Q: The target, an archaeal KEOPS complex subunit, is: MGEQEYEVEITHEGEEEVLRKFLAAMPNFGDNGSKIVAEISNNILRIKITAGDIKTIRSLGDKVMVAMAEIEDSL

The starting antibody Fv, numbered sequentially along each chain, is: VH: EVQLVESGGGVVQPGGSLRLSCAASGFLFWLSSLHWVRQAPGKGLEWVSVISAAGGKTYYADSVKGRFSISRDDSKNSLYLQMNSLRTEDTALYYCAKMQRIVFKTGGKIVYSEGVWGQGTTVTVSS VL: QSVLTQPPSASGTPGQRVTISCSGSSSNIGRRSVNWYQQLPGTAPKLLIYSNNNRPSGVPDRFSGSKSGTSASLAISGLQSEDEADYYCAASERRYVMVFGGGTKLTVL

Structure prediction before any mutation:
């Protein structure tokens, strides 16, 4: 486990009904030192990605952005 | 420091082509959607095009659709705009812009968060 | 003609409060966040307000934004001579597509 922690937070504003569709599509991921956590508060979906290295941030970020795009297309 | 630097502008005759480049630094380029926005002399801002981070989706203003092509090279942190069949009304200062808010932290400290614009590159289309 | 409608000009004297309106539709402002950009003469646009009413670091608190229905407003209190600039509202229309207002030229008398 690295001594450096990297974090990316992506926010998406919308009506709660629509945001729940985005939330349900978020990758379910959590392992040693890396995770994706998402929550809705005040009509904002916040997606937080944490990892010990940038390569993992890239991989998880790509998965999140693909999921976001798929939901956006279905609306 | 988050920076976007445009280049490749110039003077060209109608019907000609130019390729604009935008070099990025200081943020996670591959995670960002990126835009081209132009401003004709003495006029307001006009959105031109966007390329998404994931899925490789591209969108264009109706005024440039079929003539302009946006692309990106994540290995070079670079955004491009290929402009073909140029018209006099395409004369403008072209900006590269990151408009999406993405908060990036290392060791608990924010490295960047807000969007940023470059200083632009001038395209002049005249006979 | 811009998709978002702003008054072409606004003016005030130092110390006054000035507001700049931005009118859109249900497909943009009505469902999406509004940003405001300040453009000083001869410079690139600078983000002034994001997500309707948030200020980036370094933007004075005399700048504020609001949104109601399909309209947005930028307010500048305690007007100063350096606030003389062009101001643009912006919002997404759909799937990454952005629209801008026509811009408002603010003159400080």
């Amino acid at each position: 486990m690295g001594e450096q922690e990297y974090e990316v937070e992506i926010t998406h504003e919308g009506e709660e009904e629509v945001l729940r569709k985005f939330l349900a599509a978020m990758p379910n991921f959590g392992d040693n030192g890396s995770k994706i956590v998402a929550e809705i508060s005040n009509n904002i979906l916040r997606i937080k990605i944490t990892a010990g290295d940038i390569k993992t941030i890239r991989s998880l970020g790509d998965k999140v952005m693909v999921a976001m795009a798929e939901i956006e297309d279905s609306l | 420091e988050v920076q976007l630097v445009e280049s490749g502008g110039g003077v060209v005759q109608p019907g000609g082509s130019l390729r604009l480049s935008c070099a990025a630094s200081g943020f996670l380029f591959w995670l960002s959607s990126l835009h081209w926005v132009r401003q004709a002399p003495g006029k307001g801002l006009e959105w031109v095009s966007v390329i998404s981070a994931a899925g490789g989706k591209t969108y264009y203003a109706d005024s440039v659709k079929g003539r302009f092509s946006i692309s990106r090279d994540d290995s070079k942190n670079s955004l491009y705009l290929q402009m073909n069949s140029l018209r006099t009304e395409d004369t403008a200062l072209y900006y590269c812009a990151k408009m999406q808010r993405i908060v990036f932290k290392t060791g608990g400290k924010i490295v960047y968060s807000e969007g940023v614009w470059g200083q632009g590159t001038t395209v002049t289309v005249s006979s | 003609q811009s998709v978002l409608t702003q008054p072409p000009s606004a003016s005030g004297t130092p110390g006054q409060r000035v507001t700049i309106s931005c009118s859109g539709s249900s497909s943009n402002i009505g469902r999406r966040s509004v940003n405001w950009y300040q453009q000083l003469p001869g410079t690139a646009p600078k983000l002034l307000i994001y997500s309707n009413n948030n200020r980036p670091s370094g933007v004075p608190d005399r700048f504020s934004g609001s949104k109601s229905g399909t309209s947005a407003s930028l307010a500048i209190s305690g007007l100063q001579s350096e606030d003389e600039a062009d101001y643009y509202c912006a919002a997404s229309e759909r799937r990454y597509v952005m629209v801008f207002g026509g811009g408002t030229k603010l003159t400080v008398l």

Where do they meet?

A: Heavy-chain CDR-H3 runs along the target's Glu5 to Glu9, while CDR-H1 and CDR-H2 cover the helical face around Ile54 and Met65. The light chain reaches target Glu13, Glu72 and Asp73. All structures and binding outcomes here are computed, not measured.

Q: Would heavy-chain Phe104Leu/Lys105Arg bind less well than the starting template?

A: Yes, less well, as predicted. Phe104 lies against target Tyr6, Val8 and Ile54, whereas leucine keeps only Tyr6. Arg105 retains the salt bridge to target Glu7 and adds Glu9, but heavy-chain Gly107 loses its backbone hydrogen bond to Glu5.

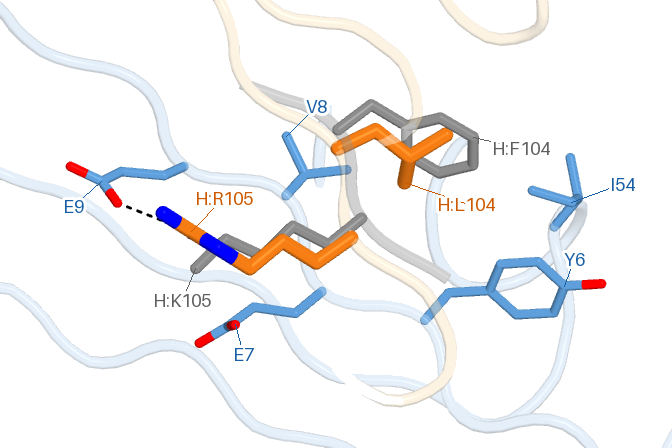
Heavy-chain Phe104Leu/Lys105Arg, old side chains gray and new ones orange, with target Tyr6, Glu7, Val8, Glu9 and Ile54 in blue. These views use one predicted model apiece and draw its polar contacts as dashes; the text counts only contacts that most of the models share.

Q: Tell me if heavy-chain Leu28Phe/Lys105Tyr compromises binding.

A: Yes, predicted binding is severely compromised. Leu28 grazes target Val8 and Ile54, and Lys105 pairs with Glu7. Tyrosine cannot form that salt bridge, but the mutant has no reliable placement, and neither mutation can be singled out.

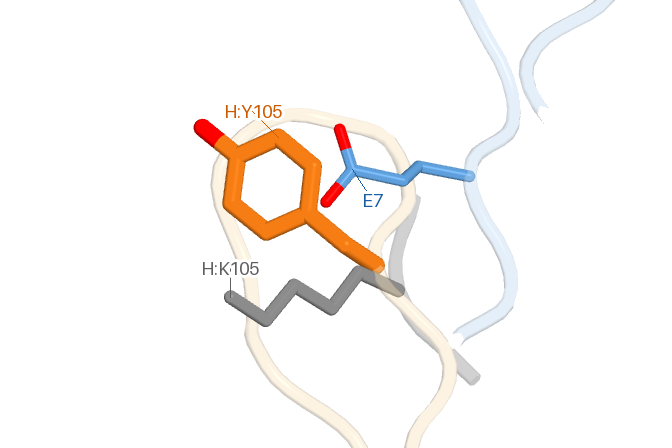
Heavy-chain Lys105Tyr beside target Glu7.

Q: Does heavy-chain Leu28Gly make a better binder?

A: No, a worse one is predicted. Glycine gives up the slight contact with target Val8 and Ile54, although heavy-chain Phe27 now reaches Ile54. Leucine may help hold the loop's shape.

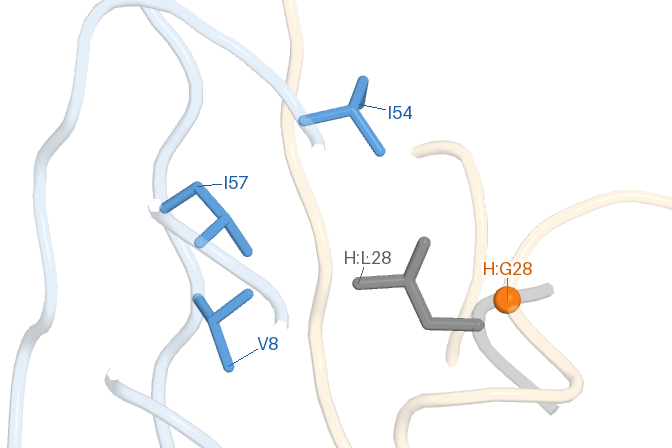
Heavy-chain Leu28Gly with target Val8, Ile54 and Ile57.

Q: Is heavy-chain Trp30Arg/Ile102Tyr likely to gain or lose affinity?

A: It is expected to lose a great deal. Trp30 rests on target Ile54 and Arg58, and Ile102 brushes Val8 to Ile10. Arginine would put like charges together near Arg58, but the mutant's position is too uncertain to confirm this.

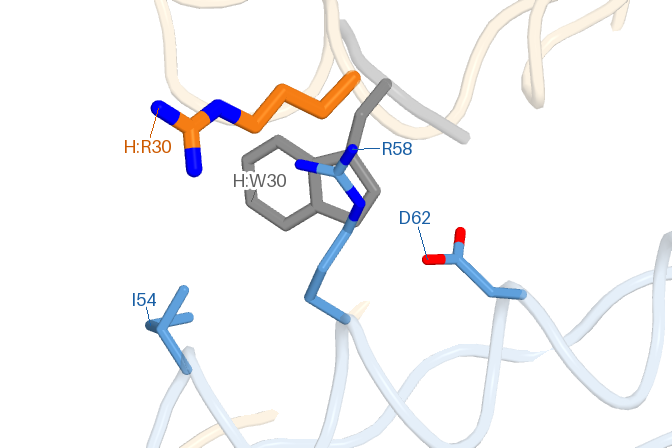
Heavy-chain Trp30Arg, laid onto the template's pose, with target Ile54, Arg58 and Asp62.

Q: Compared with the template, does heavy-chain Gln100Ser/Ile102Tyr improve binding?

A: No, predicted binding declines. Gln100 lightly touches target Ile10 and Met65, and serine has less reach. The model cannot place this mutant confidently, so its contacts offer no explanation.

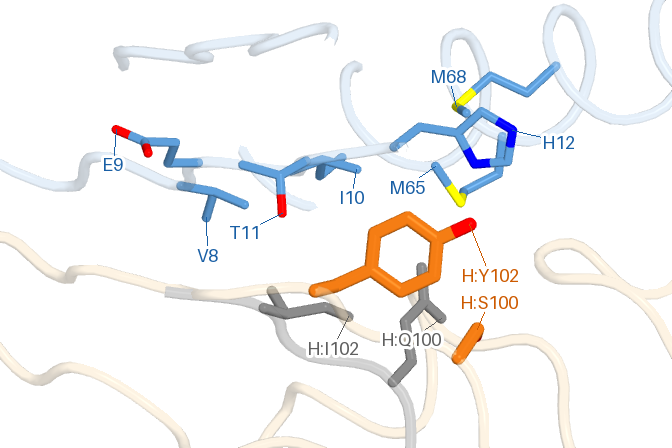
Heavy-chain Gln100Ser/Ile102Tyr with target Val8 to His12, Met65 and Met68.

Q: Does heavy-chain Val103Tyr help or hurt?

A: It hurts badly in the prediction. Val103 hydrogen-bonds to target Glu9, backbone to backbone. Valine favors an extended strand, and a bulky ring may disturb that pairing, though the mutant's pose is unresolved.

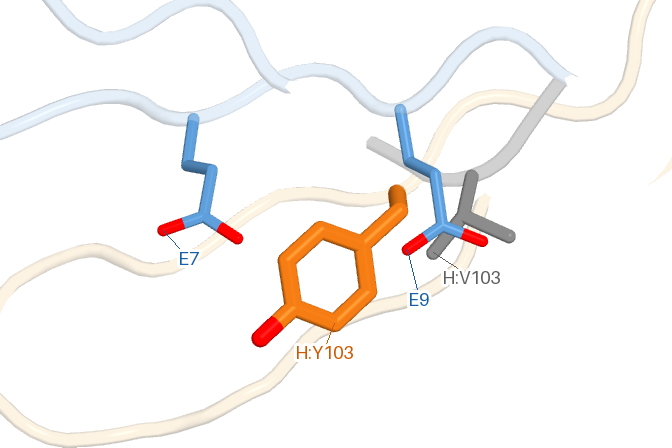
Heavy-chain Val103Tyr with target Glu7 and Glu9.

Q: Would heavy-chain Arg101Thr/Ile102Tyr bind less well than the template?

A: Yes, it is predicted to. Arg101 only skims target Thr11, and again no dependable pose emerges. Ile102Tyr recurs in weaker mutants, which makes it suspect, but always alongside another mutation.

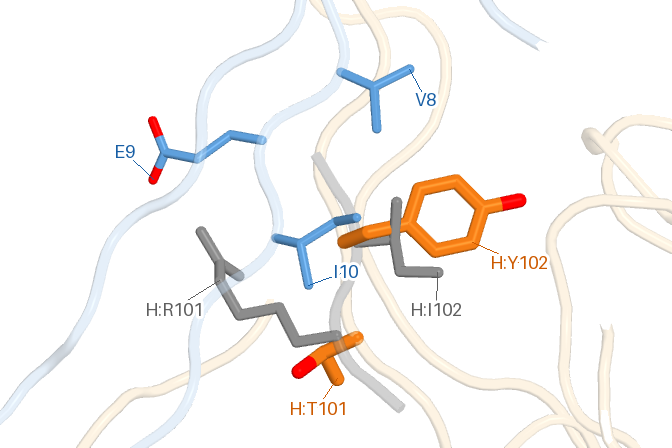
Heavy-chain Arg101Thr/Ile102Tyr with target Val8, Glu9 and Ile10.

Q: Tell me if heavy-chain Ala54Tyr compromises binding.

A: No, predicted binding stays about the same. Tyrosine keeps alanine's contact with target Met65 and adds Val66, while light-chain Arg31 gains a salt bridge to Glu15. The ring seems to fit without benefit, and the template stays.

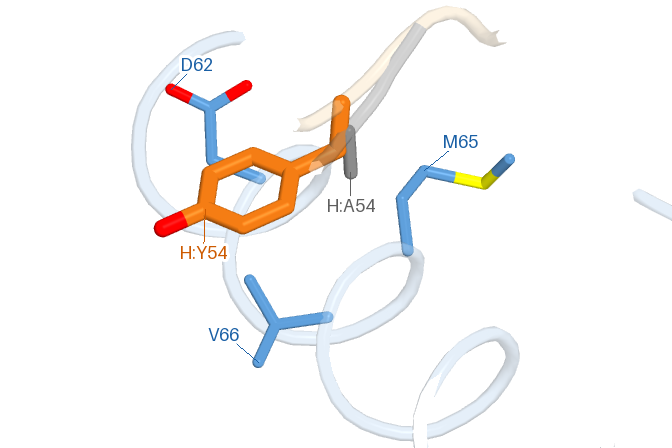
Heavy-chain Ala54Tyr with target Asp62, Met65 and Val66.

Q: Does light-chain Tyr96Met make a better binder?

A: Yes, a far better one is predicted, and it becomes the template. Tyrosine grazes target Ala69, and methionine merely grazes Glu72. However, heavy-chain Ala53 now meets target Met65, and heavy-chain Lys57 contacts Asp73 more closely and pairs with Glu70. The flexible side chain may let CDR-H2 settle against the helix.

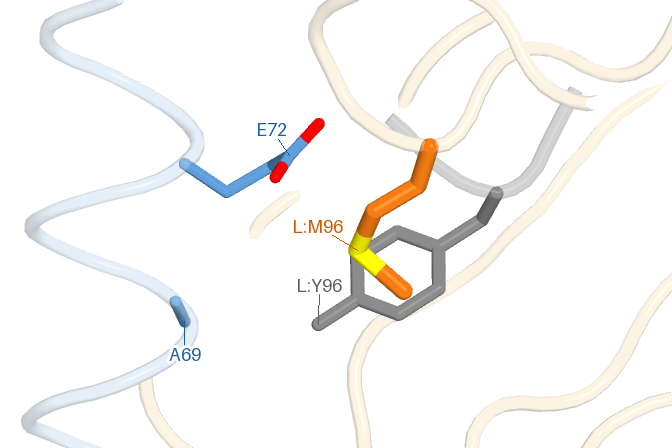
Light-chain Tyr96Met with target Ala69 and Glu72.

Q: Is heavy-chain Ser52Trp likely to gain or lose affinity?

A: Likely to gain, so it joins the template. Serine hardly reaches target Ala69, whereas tryptophan spreads across Met68, Ala69 and Glu72. Covering that helical surface apparently outweighs losing heavy-chain Lys57's salt bridge to Glu70 and heavy-chain Tyr59's hydrogen bond to Asp73.

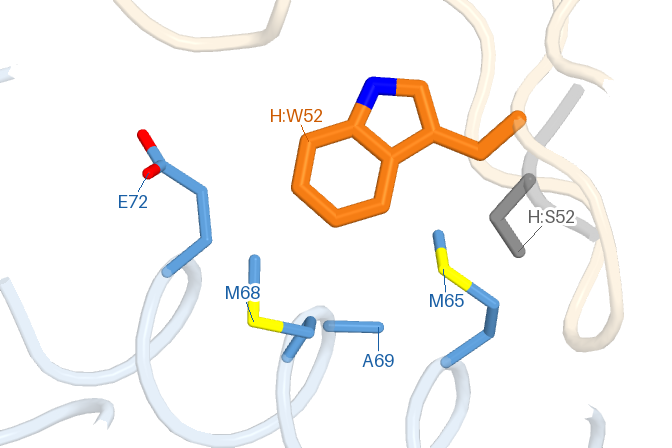
Heavy-chain Ser52Trp with target Met65, Met68, Ala69 and Glu72.

Q: Compared with the template, does light-chain Ser33Tyr improve binding?

A: No, computed binding declines. Serine hydrogen-bonds to target Glu13, while tyrosine instead leans on Glu13 and Ile44. The ring's contacts seem not to repay the lost bonds.

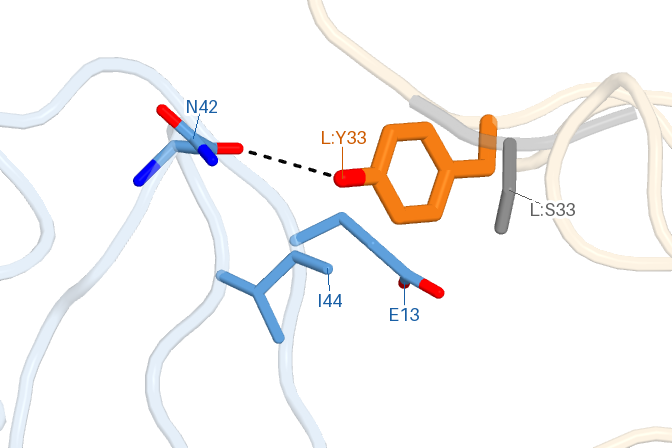
Light-chain Ser33Tyr with target Glu13, Asn42 and Ile44.

Q: Does heavy-chain Leu34Met help or hurt?

A: Neither, in the prediction. Neither side chain makes lasting contact with the target, and the template keeps leucine.

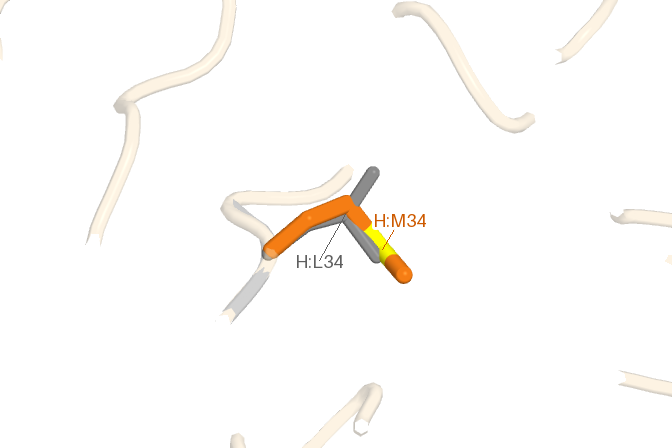
Heavy-chain Leu34Met, with no target residue near enough to draw.

Q: Would light-chain Ser33Val/Glu93Leu bind less well than the template?

A: No, it is predicted to bind better, and both mutations carry forward. Valine also forfeits serine's hydrogen bonds, but nestles against target Glu13, Asn43 and Ile44, perhaps fitting better than tyrosine. New backbone hydrogen bonds link heavy-chain Arg101 to target Thr11 and light-chain Arg31 to Asn43. Position 93 has no stable target contact either way, though removing its negative charge could suit this acidic target. The credit cannot be divided.

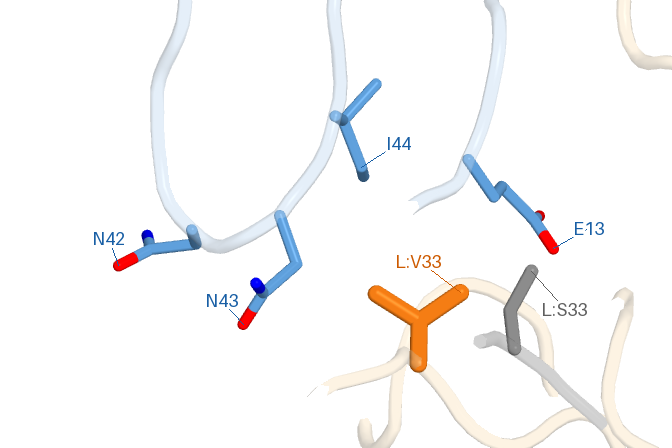
Light-chain Ser33Val with target Glu13, Asn42, Asn43 and Ile44.

Q: Tell me if heavy-chain Phe104Leu alone compromises binding.

A: Yes, predicted binding suffers. Leucine only skims target Tyr6 to Val8 and misses Ile54, while heavy-chain Leu28 and Leu31 lose contact with Ile54 and Val8, respectively. The aromatic ring appears to hold this hydrophobic cluster together.

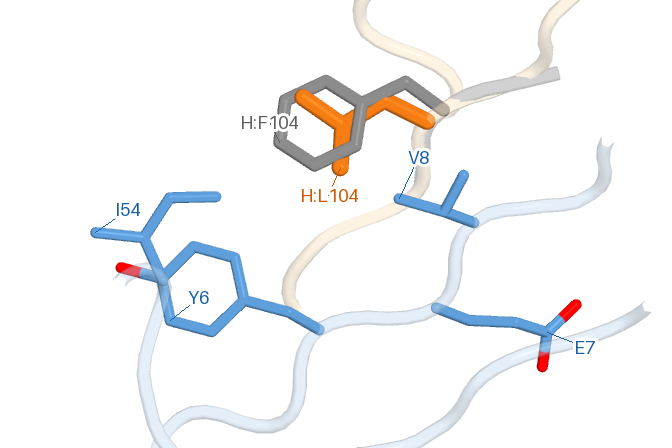
Heavy-chain Phe104Leu with target Tyr6, Glu7, Val8 and Ile54.

Q: Does light-chain Ser92Ile make a better binder?

A: No, a much worse one is predicted. Serine sits snugly against target Glu13, which isoleucine scarcely reaches. Light-chain Arg31 and Val33 lose their contacts with target Asn43, and Arg32 its salt bridge to Glu15, suggesting that the added bulk displaces CDR-L1.

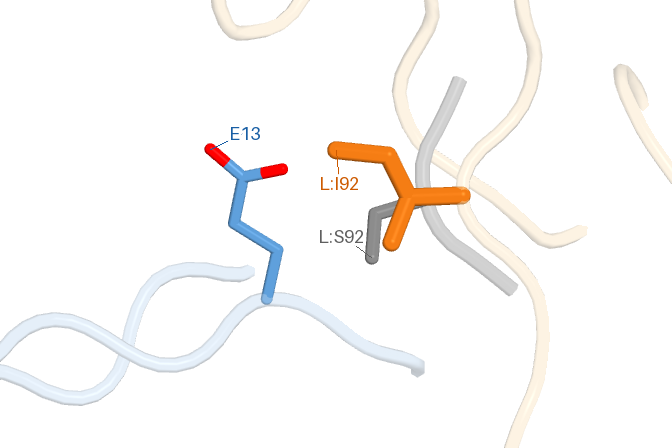
Light-chain Ser92Ile beside target Glu13.

Q: Is heavy-chain Ala53Ser likely to gain or lose affinity?

A: Likely neither, so alanine stays. Contact with target Met65 loosens, as does light-chain Ser92's with Glu13, but a small polar residue seems tolerated.

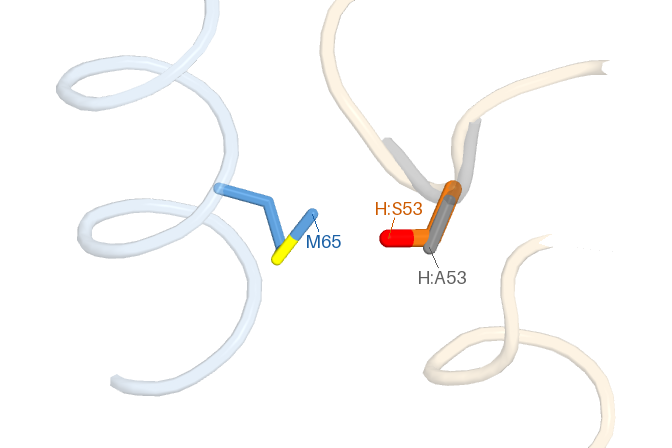
Heavy-chain Ala53Ser beside target Met65.

Q: Compared with the template, does heavy-chain Trp30Met/Ile102Phe improve binding?

A: No, predicted binding falls sharply. Trp30 now covers target Ile57 and Arg58, and methionine keeps only Arg58. Phe102 presses onto target Val8 and Ile10, which heavy-chain Leu31 loses. Lost tryptophan surface, crowding by phenylalanine, or both could be responsible.

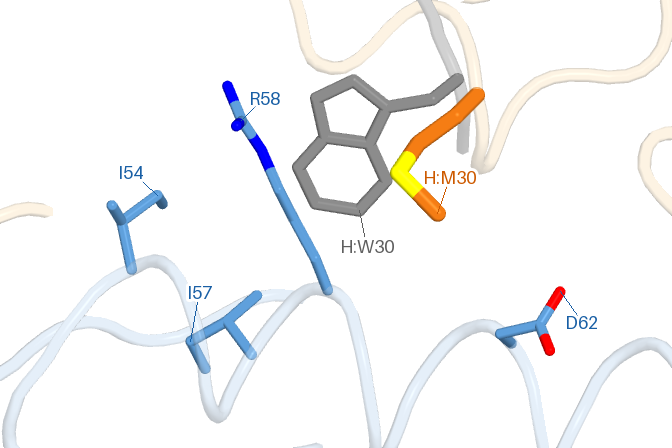
Heavy-chain Trp30Met with target Ile54, Ile57, Arg58 and Asp62.

Q: Does light-chain Arg31Asn help or hurt?

A: Neither, as modelled, and arginine stays. The salt bridges to target Glu15 and Glu17 vanish, as does light-chain Asn35's hydrogen bond to Glu13. Asparagine still touches Glu15 and keeps the backbone bond to Asn43, so those salt bridges may contribute little.

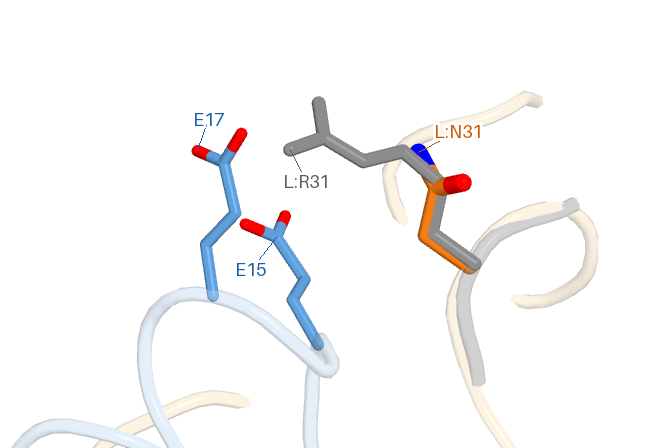
Light-chain Arg31Asn with target Glu15 and Glu17.

Q: Which design is best overall?

A: The template carrying heavy-chain Ser52Trp and light-chain Ser33Val/Glu93Leu/Tyr96Met. It is predicted to bind far better than the start, with a confidently modelled interface.

Its sequence is: VH: EVQLVESGGGVVQPGGSLRLSCAASGFLFWLSSLHWVRQAPGKGLEWVSVIWAAGGKTYYADSVKGRFSISRDDSKNSLYLQMNSLRTEDTALYYCAKMQRIVFKTGGKIVYSEGVWGQGTTVTVSS VL: QSVLTQPPSASGTPGQRVTISCSGSSSNIGRRVVNWYQQLPGTAPKLLIYSNNNRPSGVPDRFSGSKSGTSASLAISGLQSEDEADYYCAASLRRMVMVFGGGTKLTVL

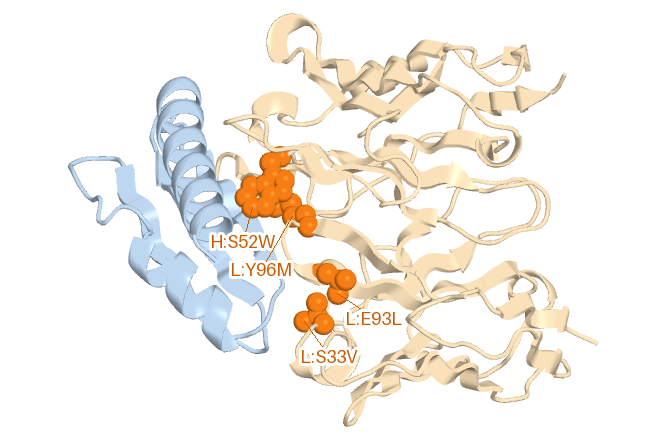
The final complex, target pale blue and binder pale orange, with side chains that differ from the start as orange spheres.

Q: What does this target want from a binder?

A: The predictions favor a CDR-H3 whose backbone pairs with target Glu5 to Thr11, with valine at heavy-chain 103 and phenylalanine at 104 bridging Tyr6, Val8 and Ile54. The helical face suits hydrophobic heavy-chain residues: Leu28 and Leu31, Trp30 by target Arg58, and Trp52 over Met68 and Ala69.

In the light chain, they favor flexible Met96, small Ser92 beside target Glu13, and Val33 together with Leu93. Heavy-chain Lys57 and Lys105 and light-chain Arg32, Arg94 and Arg95 meet the target's acidic residues, though light-chain Arg31 shows that some salt bridges are dispensable.

They disfavor shrinking heavy-chain 28 or 104, and placing tyrosine at heavy-chain 103 or light-chain 33, or isoleucine at light-chain 92. Replacing heavy-chain Trp30 or Lys105, or making 102 aromatic, also looks risky, although that evidence comes only from combined mutations.